# Tuning an antibody against an asymmetrical tetraphosphatase

The target is bis(5'-nucleosyl)-tetraphosphatase (asymmetrical), an enzyme that cleaves dinucleoside tetraphosphates. The binding site covers its N-terminal strand, neighbouring strands, and nearby loops and helices.

Target sequence: MLRKKTIGLIIFKKQGPAIRYLLLHHGGDYWNFPKGRPEAGEAERETALRELREETGIGEVKVIDGFLDGYDYDFDTKIENGEKQQINKTAIFFLGEVGETAVEVSHEHLDFGWFDYETALKRLFYQNGRDLLKRVHKFIVAGQEIVL

The binder is an antibody Fv, starting from: VH: EVQLQESGPSLVKPSQTLSLTCSVTGDSFRFRNLSWIRKFPGNKLEYMGYIFSSGNTHYHPSLKSRISITRDTSKNQHYLQLSSVTTEDTATYYCANDDGDYWGEGTLVTVSA VL: DIVLTQSPATLSVTPGDSVSLSCRASQSVDNDLHWYQQKSHESPRLLIKYAKTLESGIPSRFSGSGSGTDFTLSINSVETEDFGMYFCQQVQYLPLTFGGGTKLEIK

Backbone model:
Amino acid sequence: MLRKKTIGLIIFKKQGPAIRYLLLHHGGDYWNFPKGRPEAGEAERETALRELREETGIGEVKVIDGFLDGYDYDFDTKIENGEKQQINKTAIFFLGEVGETAVEVSHEHLDFGWFDYETALKRLFYQNGRDLLKRVHKFIVAGQEIVL
Amino acid sequence: EVQLQESGPSLVKPSQTLSLTCSVTGDSFRFRNLSWIRKFPGNKLEYMGYIFSSGNTHYHPSLKSRISITRDTSKNQHYLQLSSVTTEDTATYYCANDDGDYWGEGTLVTVSA
Amino acid sequence: DIVLTQSPATLSVTPGDSVSLSCRASQSVDNDLHWYQQKSHESPRLLIKYAKTLESGIPSRFSGSGSGTDFTLSINSVETEDFGMYFCQQVQYLPLTFGGGTKLEIK
Repeated sequence: MLRKKTIGLIIFKKQGPAIRYLLLHHGGDYWNFPKGRPEAGEAERETALRELREETGIGEVKVIDGFLDGYDYDFDTKIENGEKQQINKTAIFFLGEVGETAVEVSHEHLDFGWFDYETALKRLFYQNGRDLLKRVHKFIVAGQEIVL
Repeated sequence: EVQLQESGPSLVKPSQTLSLTCSVTGDSFRFRNLSWIRKFPGNKLEYMGYIFSSGNTHYHPSLKSRISITRDTSKNQHYLQLSSVTTEDTATYYCANDDGDYWGEGTLVTVSA
Repeated sequence: DIVLTQSPATLSVTPGDSVSLSCRASQSVDNDLHWYQQKSHESPRLLIKYAKTLESGIPSRFSGSGSGTDFTLSINSVETEDFGMYFCQQVQYLPLTFGGGTKLEIK
């Protein structure tokens, strides 16, 4: 079974009491977080920051200590000789806070959006991404309670 | 600080089920993806399987009929069960995160009549 | 399963020597190879991720190189705390697999 790993950043910003999450539009109903594959010699954090910059133009982000989470799933594909290749895809994510920033989506994406928690849950195409956002939101809210 | 600690019996009789617990303290979000690894006498390491935050599992094919990896997220604990053990299952058992940067201290399990 | 063959099985050196440890994969794993150190009665310690990336807190005398099937862990000027076992691990294919290890010992 082949394992494919991608690394990304879940990006949020605070607008008063509201928390907004950045999602990228890939096509149709498919919205997801910025992520991509590691390049040779990159640490995972470097991959996440590079993919964010390439996909959104965001270069200034506060990576939040104490958060690294993700999901995986399996699927089958066919290889050139007609045999099945089972693939496990793993996606891991750092958490990043930004201030006011411009977003310039790469050619690979149709659009972007800043969504509140409930809207972001509805936009995320896969259940594993929605479950991840629930954990992220809980983490951010818990951090705010500690400060208070 | 993140810490992992294995616990369970140090001696198990052949044909019984080996049951171990991994307790995670510190940042529980980072350890929702957890692996079990064992080290045999002679320094051979074997990846046994993992459980992801999704609840998905993957097992080494040689263990698939005998292994179960489960968790209790409310207790921040993960569990390994290995059924029908033989003396060949004598090893030091570790839990580790999927990235391999945090490992438990390990627990020696001896399978002997 | 991907077989990782480490050589030599044992390497005897004097502190201050520079050494290279080999890991060969039975098929390409691209850059998806990690290196661990394990001393007696300790848990494995991650040294190198993705063939070349030095883990935080690991001394710069450690470095990794290679890709595909042939990988090398290098230690420039071995120190007394470096003696122990070294393992490679491939992470591209499930099941994940480890090499048989190289023992680095004092001459």

Every structure and outcome here is predicted, and none is measured. Binder residues carry the prefix HC (heavy chain) or LC (light chain), and unprefixed residues belong to the target. Numbering is sequential along each chain. Each mutant is built on and compared with the reference, the best design so far.

## HC CDR2 and LC CDR3

Q: How would HC Asn56Tyr/LC Tyr93Arg change the interaction with the target?

A: It is predicted to weaken it greatly. In the reference, HC Asn56 hydrogen-bonds to the backbone of Asp72 and LC Tyr93 packs against Leu2. The mutant cannot be placed reliably on the target, so there are no new contacts to interpret, and either mutation could be responsible.

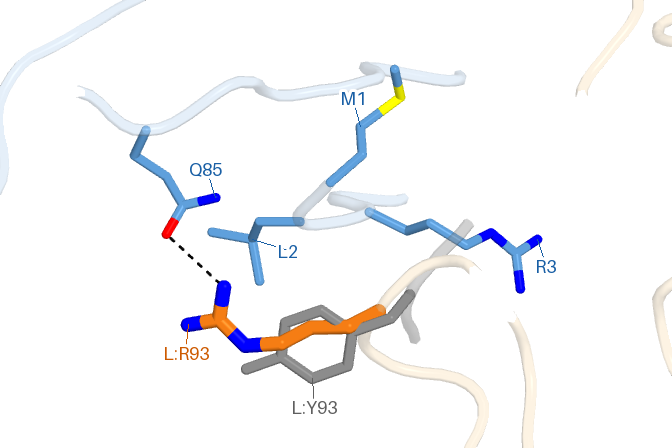
LC Tyr93Arg near Met1, Leu2 and Arg3, with the old side chain gray, the new one orange and target residues blue. The close-ups each come from a single predicted structure, whose polar contacts are dashed; the discussion ignores those that don't recur across predictions.

Q: True or false: HC Ser54Thr makes the antibody a weaker binder.

A: False, predicted binding becomes stronger. This CDR2 position trades a hydrogen bond to Asp72 for packing against Tyr71, while HC His58 gains hydrogen bonds to Asp74 and Asn88. Threonine's extra methyl group probably suits the aromatic neighbour and may help seat the loop. This mutant becomes the reference.

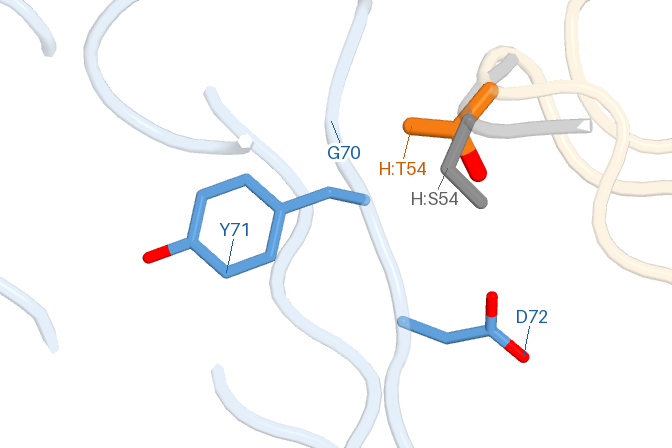
HC Ser54Thr beside Gly70, Tyr71 and Asp72.

## The HC aromatic side chains

Q: Good or bad for binding: HC Phe29Asp?

A: Bad, by prediction. In CDR1, HC Phe29 rests against Phe67 and Phe139, whereas the aspartate makes no lasting contact. A short, charged side chain is probably a poor partner for this hydrophobic patch.

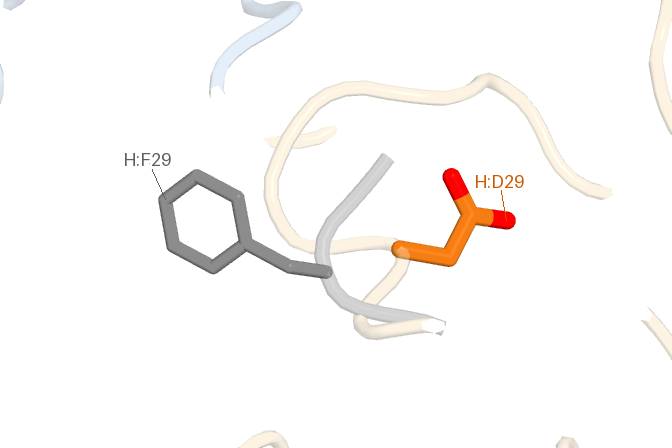
HC Phe29Asp, with the old binder overlaid on the new pose and no target residue near enough to draw.

Q: Would HC Phe52Arg outcompete the reference for the target?

A: No, it is predicted to lose. The CDR2 ring lies across Gly70, Tyr71, Asp72 and Thr90, while arginine touches only Asn88. The binder shifts, and although HC Ser53 gains a hydrogen bond to Asp72, HC Asp27 and HC Phe29 lose their packing. The flat ring seems to anchor the pose in a way that flexible arginine cannot.

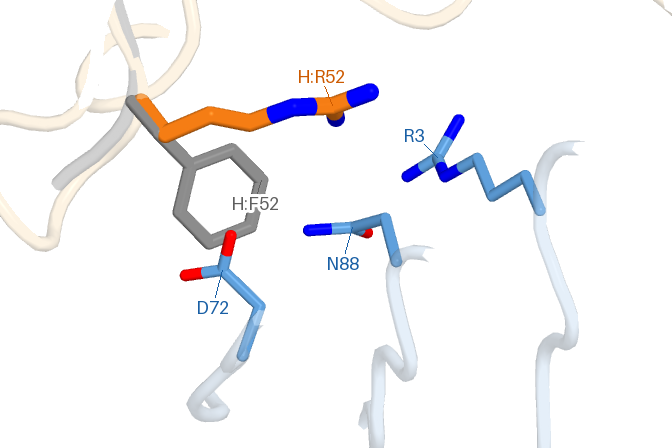
HC Phe52Arg with Arg3, Asp72 and Asn88, the old binder overlaid on the new pose.

## LC CDR2 and HC CDR3

Q: How does LC Thr53Leu compare with the reference?

A: It probably matches the reference in predicted binding. Threonine touches Gly41 and hydrogen-bonds to its backbone. Leucine cannot make that bond but packs against both Gly41 and Ala43, apparently an even trade. The reference keeps its threonine.

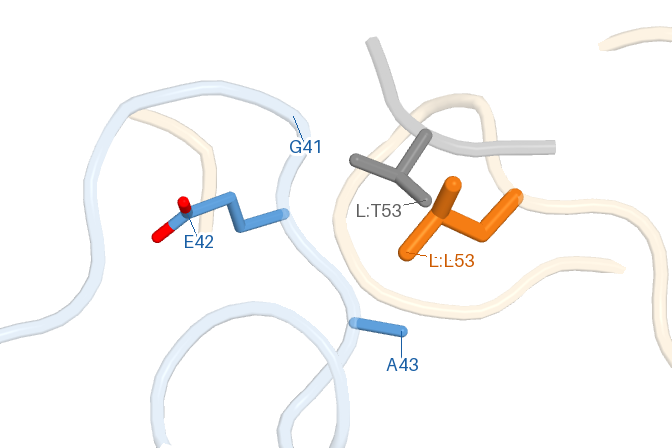
LC Thr53Leu beside Gly41, Glu42 and Ala43.

Q: How would HC Asp98Asn change the interaction with the target?

A: The prediction is that it likely wouldn't. Removing the charge breaks a salt bridge to Arg3 and leaves this position without a stable contact. Meanwhile, LC Asn31 meets Ala40, and LC Tyr50 packs against and hydrogen-bonds to Glu44. Either these gains compensate or the salt bridge is worth little. The mutation is not kept.

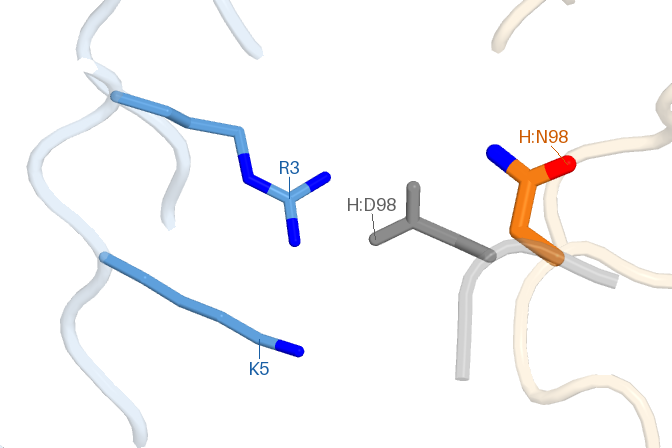
HC Asp98Asn near Arg3 and Lys5.

## Around Asp69

Q: True or false: HC Ser53Asp/HC Asn56Ser makes the antibody a weaker binder.

A: True, it is modelled as weaker. HC Ser53 hydrogen-bonds to the backbone of Gly70, and its replacement instead puts a negative charge beside Asp69. HC Ser56 preserves the hydrogen bond to Asp72. HC Arg32 also comes to touch Ile92 and sits near the similarly charged Lys5. Repulsion is a plausible cause, but this pair alone cannot assign the blame.

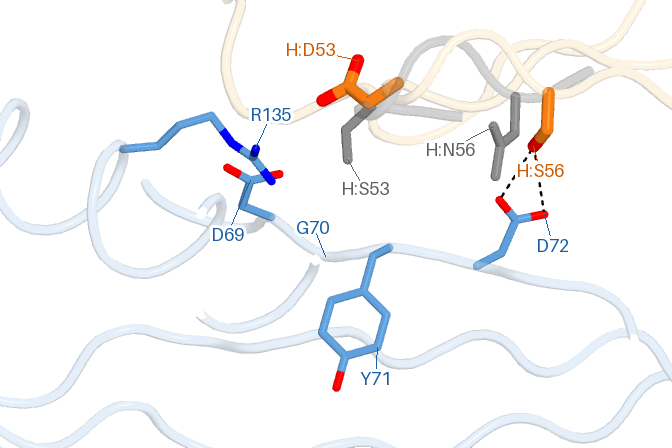
HC Ser53Asp/HC Asn56Ser along Asp69, Gly70, Tyr71 and Asp72.

Q: Good or bad for binding: HC Arg32Tyr?

A: Good, according to the prediction. The CDR1 arginine forms a salt bridge with Asp69 but also lies near the positive Arg135. Tyrosine packs against Leu68, Asp69 and Ile92. Elsewhere, HC Tyr50 gains contact with Asp72, and LC Tyr50 with Glu44. A broad, neutral ring probably covers this partly hydrophobic surface better while relieving the repulsion. This mutant becomes the reference.

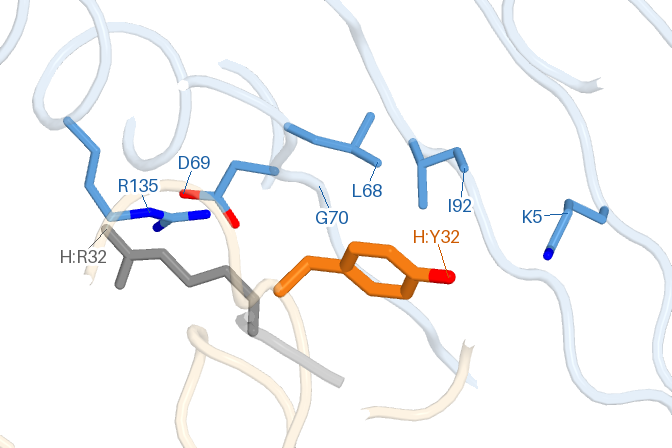
HC Arg32Tyr among Leu68, Asp69, Ile92 and Arg135.

## HC CDR1 and the target's N-terminus

Q: Would HC Asp27Thr/LC Leu94Phe outcompete the reference?

A: Plausibly not, as their predicted binding is evenly matched. HC position 27 loses its contact with Gly66. In CDR3, LC Phe94 keeps leucine's backbone hydrogen bond with Met1 and its packing on Met1, Arg3 and Asn88. HC Asn56 gains a bond to the Asp72 backbone, while HC Tyr50 loses its packing on Asp72 and LC Tyr50 its bond to Lys5. Neither mutation is kept.

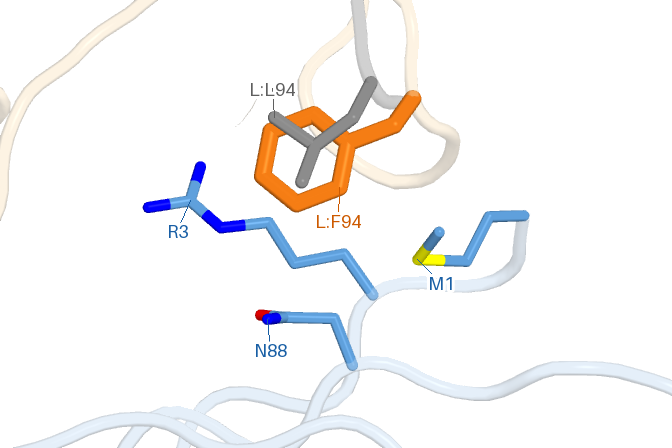
LC Leu94Phe with Met1, Arg3 and Asn88.

Q: How does LC Leu94Phe alone compare with the reference?

A: It is predicted to underperform. Its own partners are unchanged, but HC Tyr50 loses its packing on Asp72, and Glu44 loses its salt bridge to LC Lys49 and its hydrogen bond to LC Tyr50. The bulkier ring may nudge the rest of the interface. HC Asp27Thr may have offset this cost in the previous mutant, though the contacts do not show how.

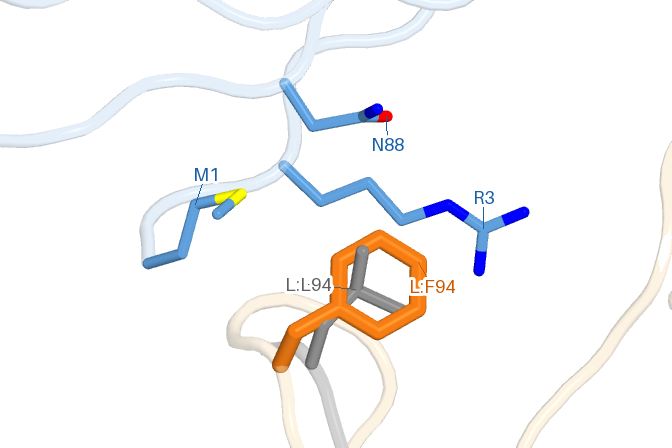
LC Leu94Phe as a single mutation, beside Met1, Arg3 and Asn88.

## The HC loops along the Asp69 to Asp74 strand

Q: How would HC Tyr32Val change the interaction with the target?

A: It is expected to weaken it. Valine still touches Leu68, Asp69 and Ile92, but HC Tyr50 loses its packing on Asp72, HC His58 leaves Met1, and HC Asp98 approaches the negative Glu44. Being uncharged is apparently not enough here, and tyrosine's larger surface probably matters.

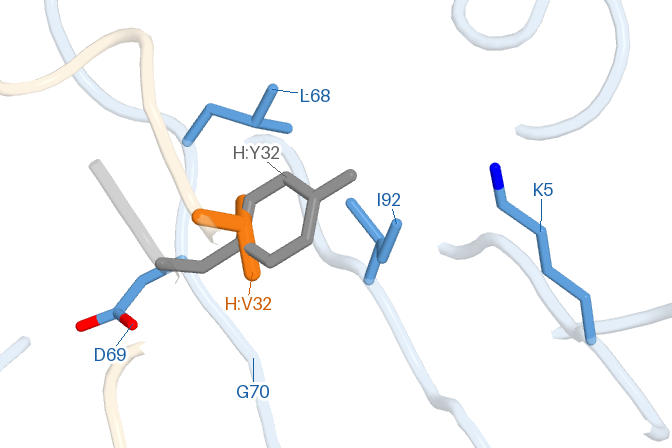
HC Tyr32Val facing Leu68, Asp69 and Ile92.

Q: True or false: HC Asn56Gln makes the antibody a weaker binder.

A: True, predicted binding falls. Asparagine hydrogen-bonds to Asp72, whereas glutamine merely rests against it, and HC Tyr50 loses its packing there too. The amide is the same, but one more methylene probably carries it out of bonding position.

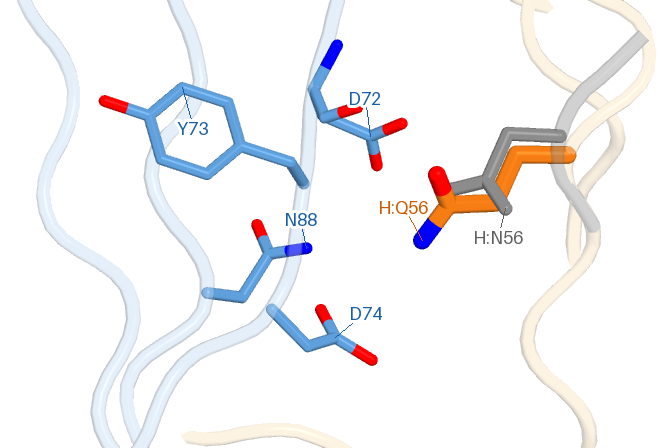
HC Asn56Gln near Asp72, Tyr73 and Asp74.

Q: Good or bad for binding: HC Phe29Tyr/HC Asn33Lys?

A: Good, as modelled. In the reference, HC Phe29 touches Phe139 and makes a backbone hydrogen bond with Leu68. Tyrosine instead lies along Gly66, Phe67 and Leu68. HC Asn33 has no lasting contact, and the lysine sits near Arg3, an unpromising pairing of positive charges.

LC Leu96 gains packing on Arg3, while contacts are lost between HC Tyr50 and Asp72, LC Lys49 and Glu44, and LC Tyr50 and Lys5. The new packing may outweigh these costs, but neither mutation can be credited separately. Both enter the reference.

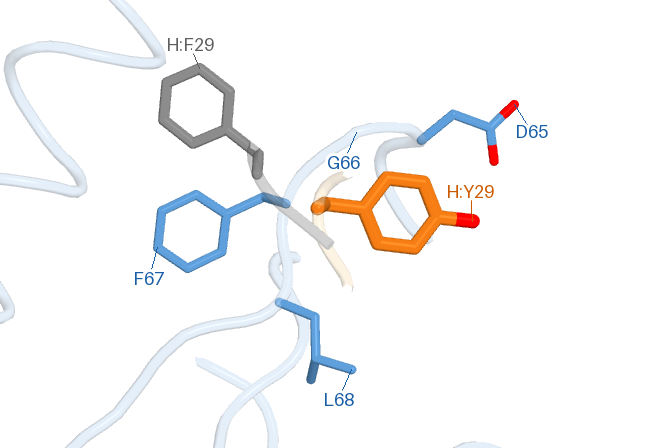
HC Phe29Tyr beside Gly66, Phe67 and Leu68, with the old binder overlaid on the new pose.

Q: Would HC Asn56Ser outcompete the reference?

A: Plausibly not, since the two look evenly matched in the prediction. Serine keeps the hydrogen bond to Asp72, so a short polar side chain seems sufficient. This also points to HC Ser53Asp as the likelier problem in the earlier pair, although the reference has since changed. HC Asn56 stays.

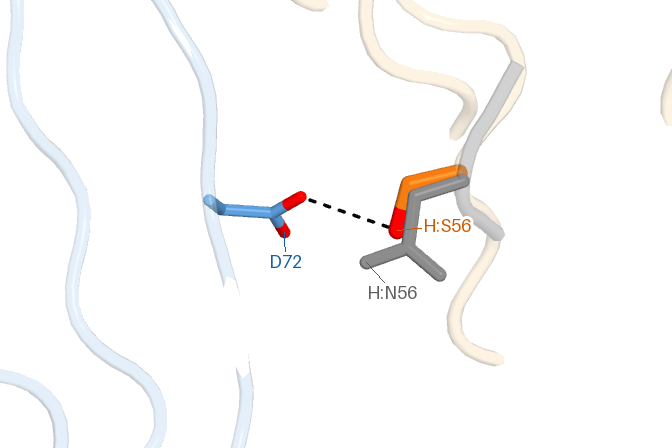
HC Asn56Ser beside Asp72.

## LC CDR3 and HC CDR1

Q: How does LC Leu96His compare with the reference?

A: It probably underperforms, by the computed comparison. Histidine packs against Arg3 as leucine does, but LC Leu94 loses contact with that arginine, and a new salt bridge from HC Asp98 to Lys5 does not make up the difference. A polar ring may fit the arginine's hydrocarbon stem less well than leucine.

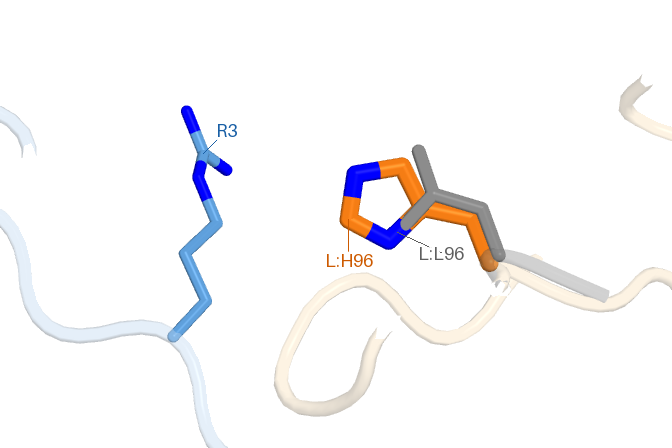
LC Leu96His against Arg3.

Q: How would HC Tyr29Trp/LC Tyr93Glu change the interaction with the target?

A: Little change is predicted. HC Trp29 covers the same Gly66, Phe67 and Leu68, and LC Glu93 still touches Met1 and Leu2. Both positions seem to have some latitude, unless opposite effects cancel. Neither mutation is kept.

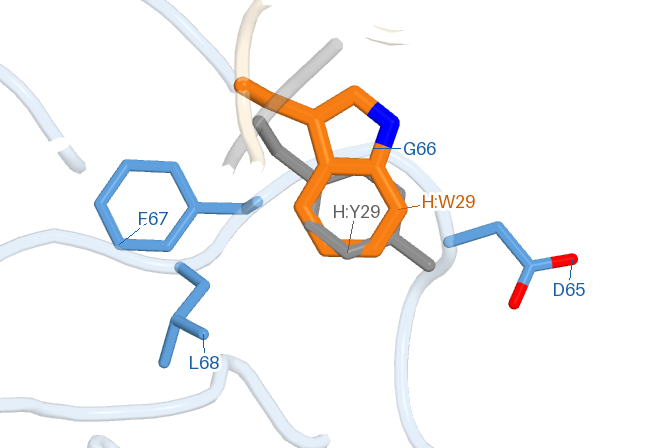
HC Tyr29Trp along Gly66, Phe67 and Leu68.

Q: True or false: LC Leu94Val/LC Leu96Gln makes the antibody a weaker binder.

A: True, it is computed to be weaker. The shorter LC Val94 keeps the backbone bond with Met1 and the packing on Met1 and Arg3, but no longer reaches Asn88. LC Gln96 still touches Arg3, and HC Asp98 again pairs with Lys5. Lost reach, added polarity or both could be responsible, and the reference stands.

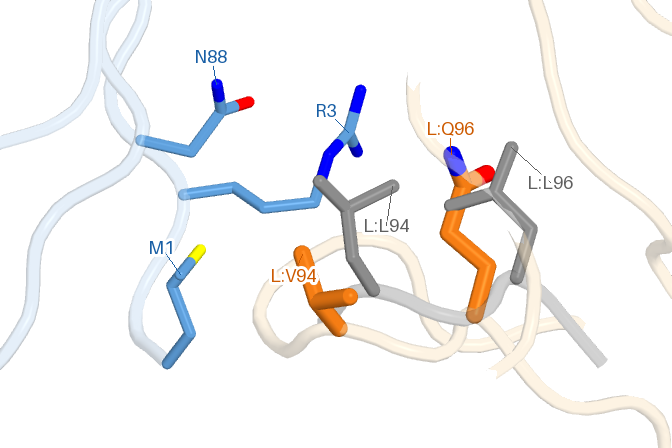
LC Leu94Val/LC Leu96Gln with Met1, Arg3 and Asn88.

## What this target wants from a binder

The best design carries HC Phe29Tyr/Arg32Tyr/Asn33Lys/Ser54Thr with an unchanged LC. It is predicted to bind far better than the starting antibody, through a confidently modelled interface.

Its sequence is: VH: EVQLQESGPSLVKPSQTLSLTCSVTGDSYRFYKLSWIRKFPGNKLEYMGYIFSTGNTHYHPSLKSRISITRDTSKNQHYLQLSSVTTEDTATYYCANDDGDYWGEGTLVTVSA VL: DIVLTQSPATLSVTPGDSVSLSCRASQSVDNDLHWYQQKSHESPRLLIKYAKTLESGIPSRFSGSGSGTDFTLSINSVETEDFGMYFCQQVQYLPLTFGGGTKLEIK

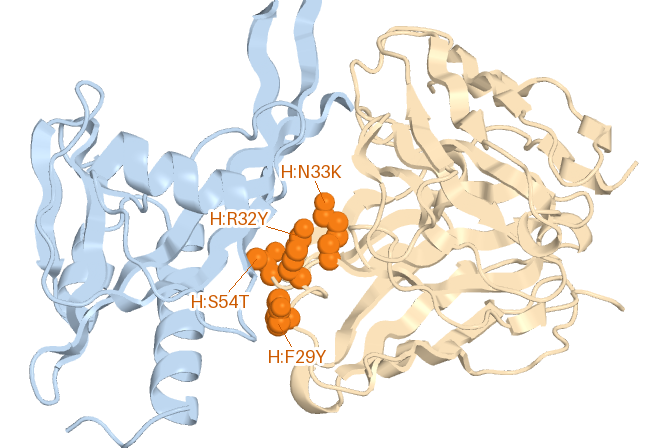
The whole complex, with the target pale blue, the binder pale orange and the side chains that differ from the start as orange spheres.

The predictions favor aromatic rings along the target's Gly66 to Asp72 stretch: at HC 29 against the loop, tyrosine at HC 32 over Leu68, Asp69 and Ile92, and phenylalanine at HC 52 across the strand. Beside them, they favor small, neutral, polar residues: serine at HC 53 bonding to Asp69, threonine at HC 54 against Tyr71, and asparagine or serine at HC 56 bonding to Asp72. HC Tyr50 and HC His58 extend the hydrogen bonding to Asp74 and Asn88.

At the target's N-terminus, LC CDR3 makes backbone hydrogen bonds to Met1 and Arg3, and leucine is the preferred side chain at LC 94 and LC 96. LC 53 and HC 98 appear more forgiving, and the value of HC Lys33 on its own is unknown.

The predictions argue against replacing the HC rings with charged or small side chains, lengthening HC 56, making LC 96 polar and, less certainly, resizing LC 94 or placing an acid beside Asp69. On this surface, they favor well-fitted packing over the pursuit of salt bridges.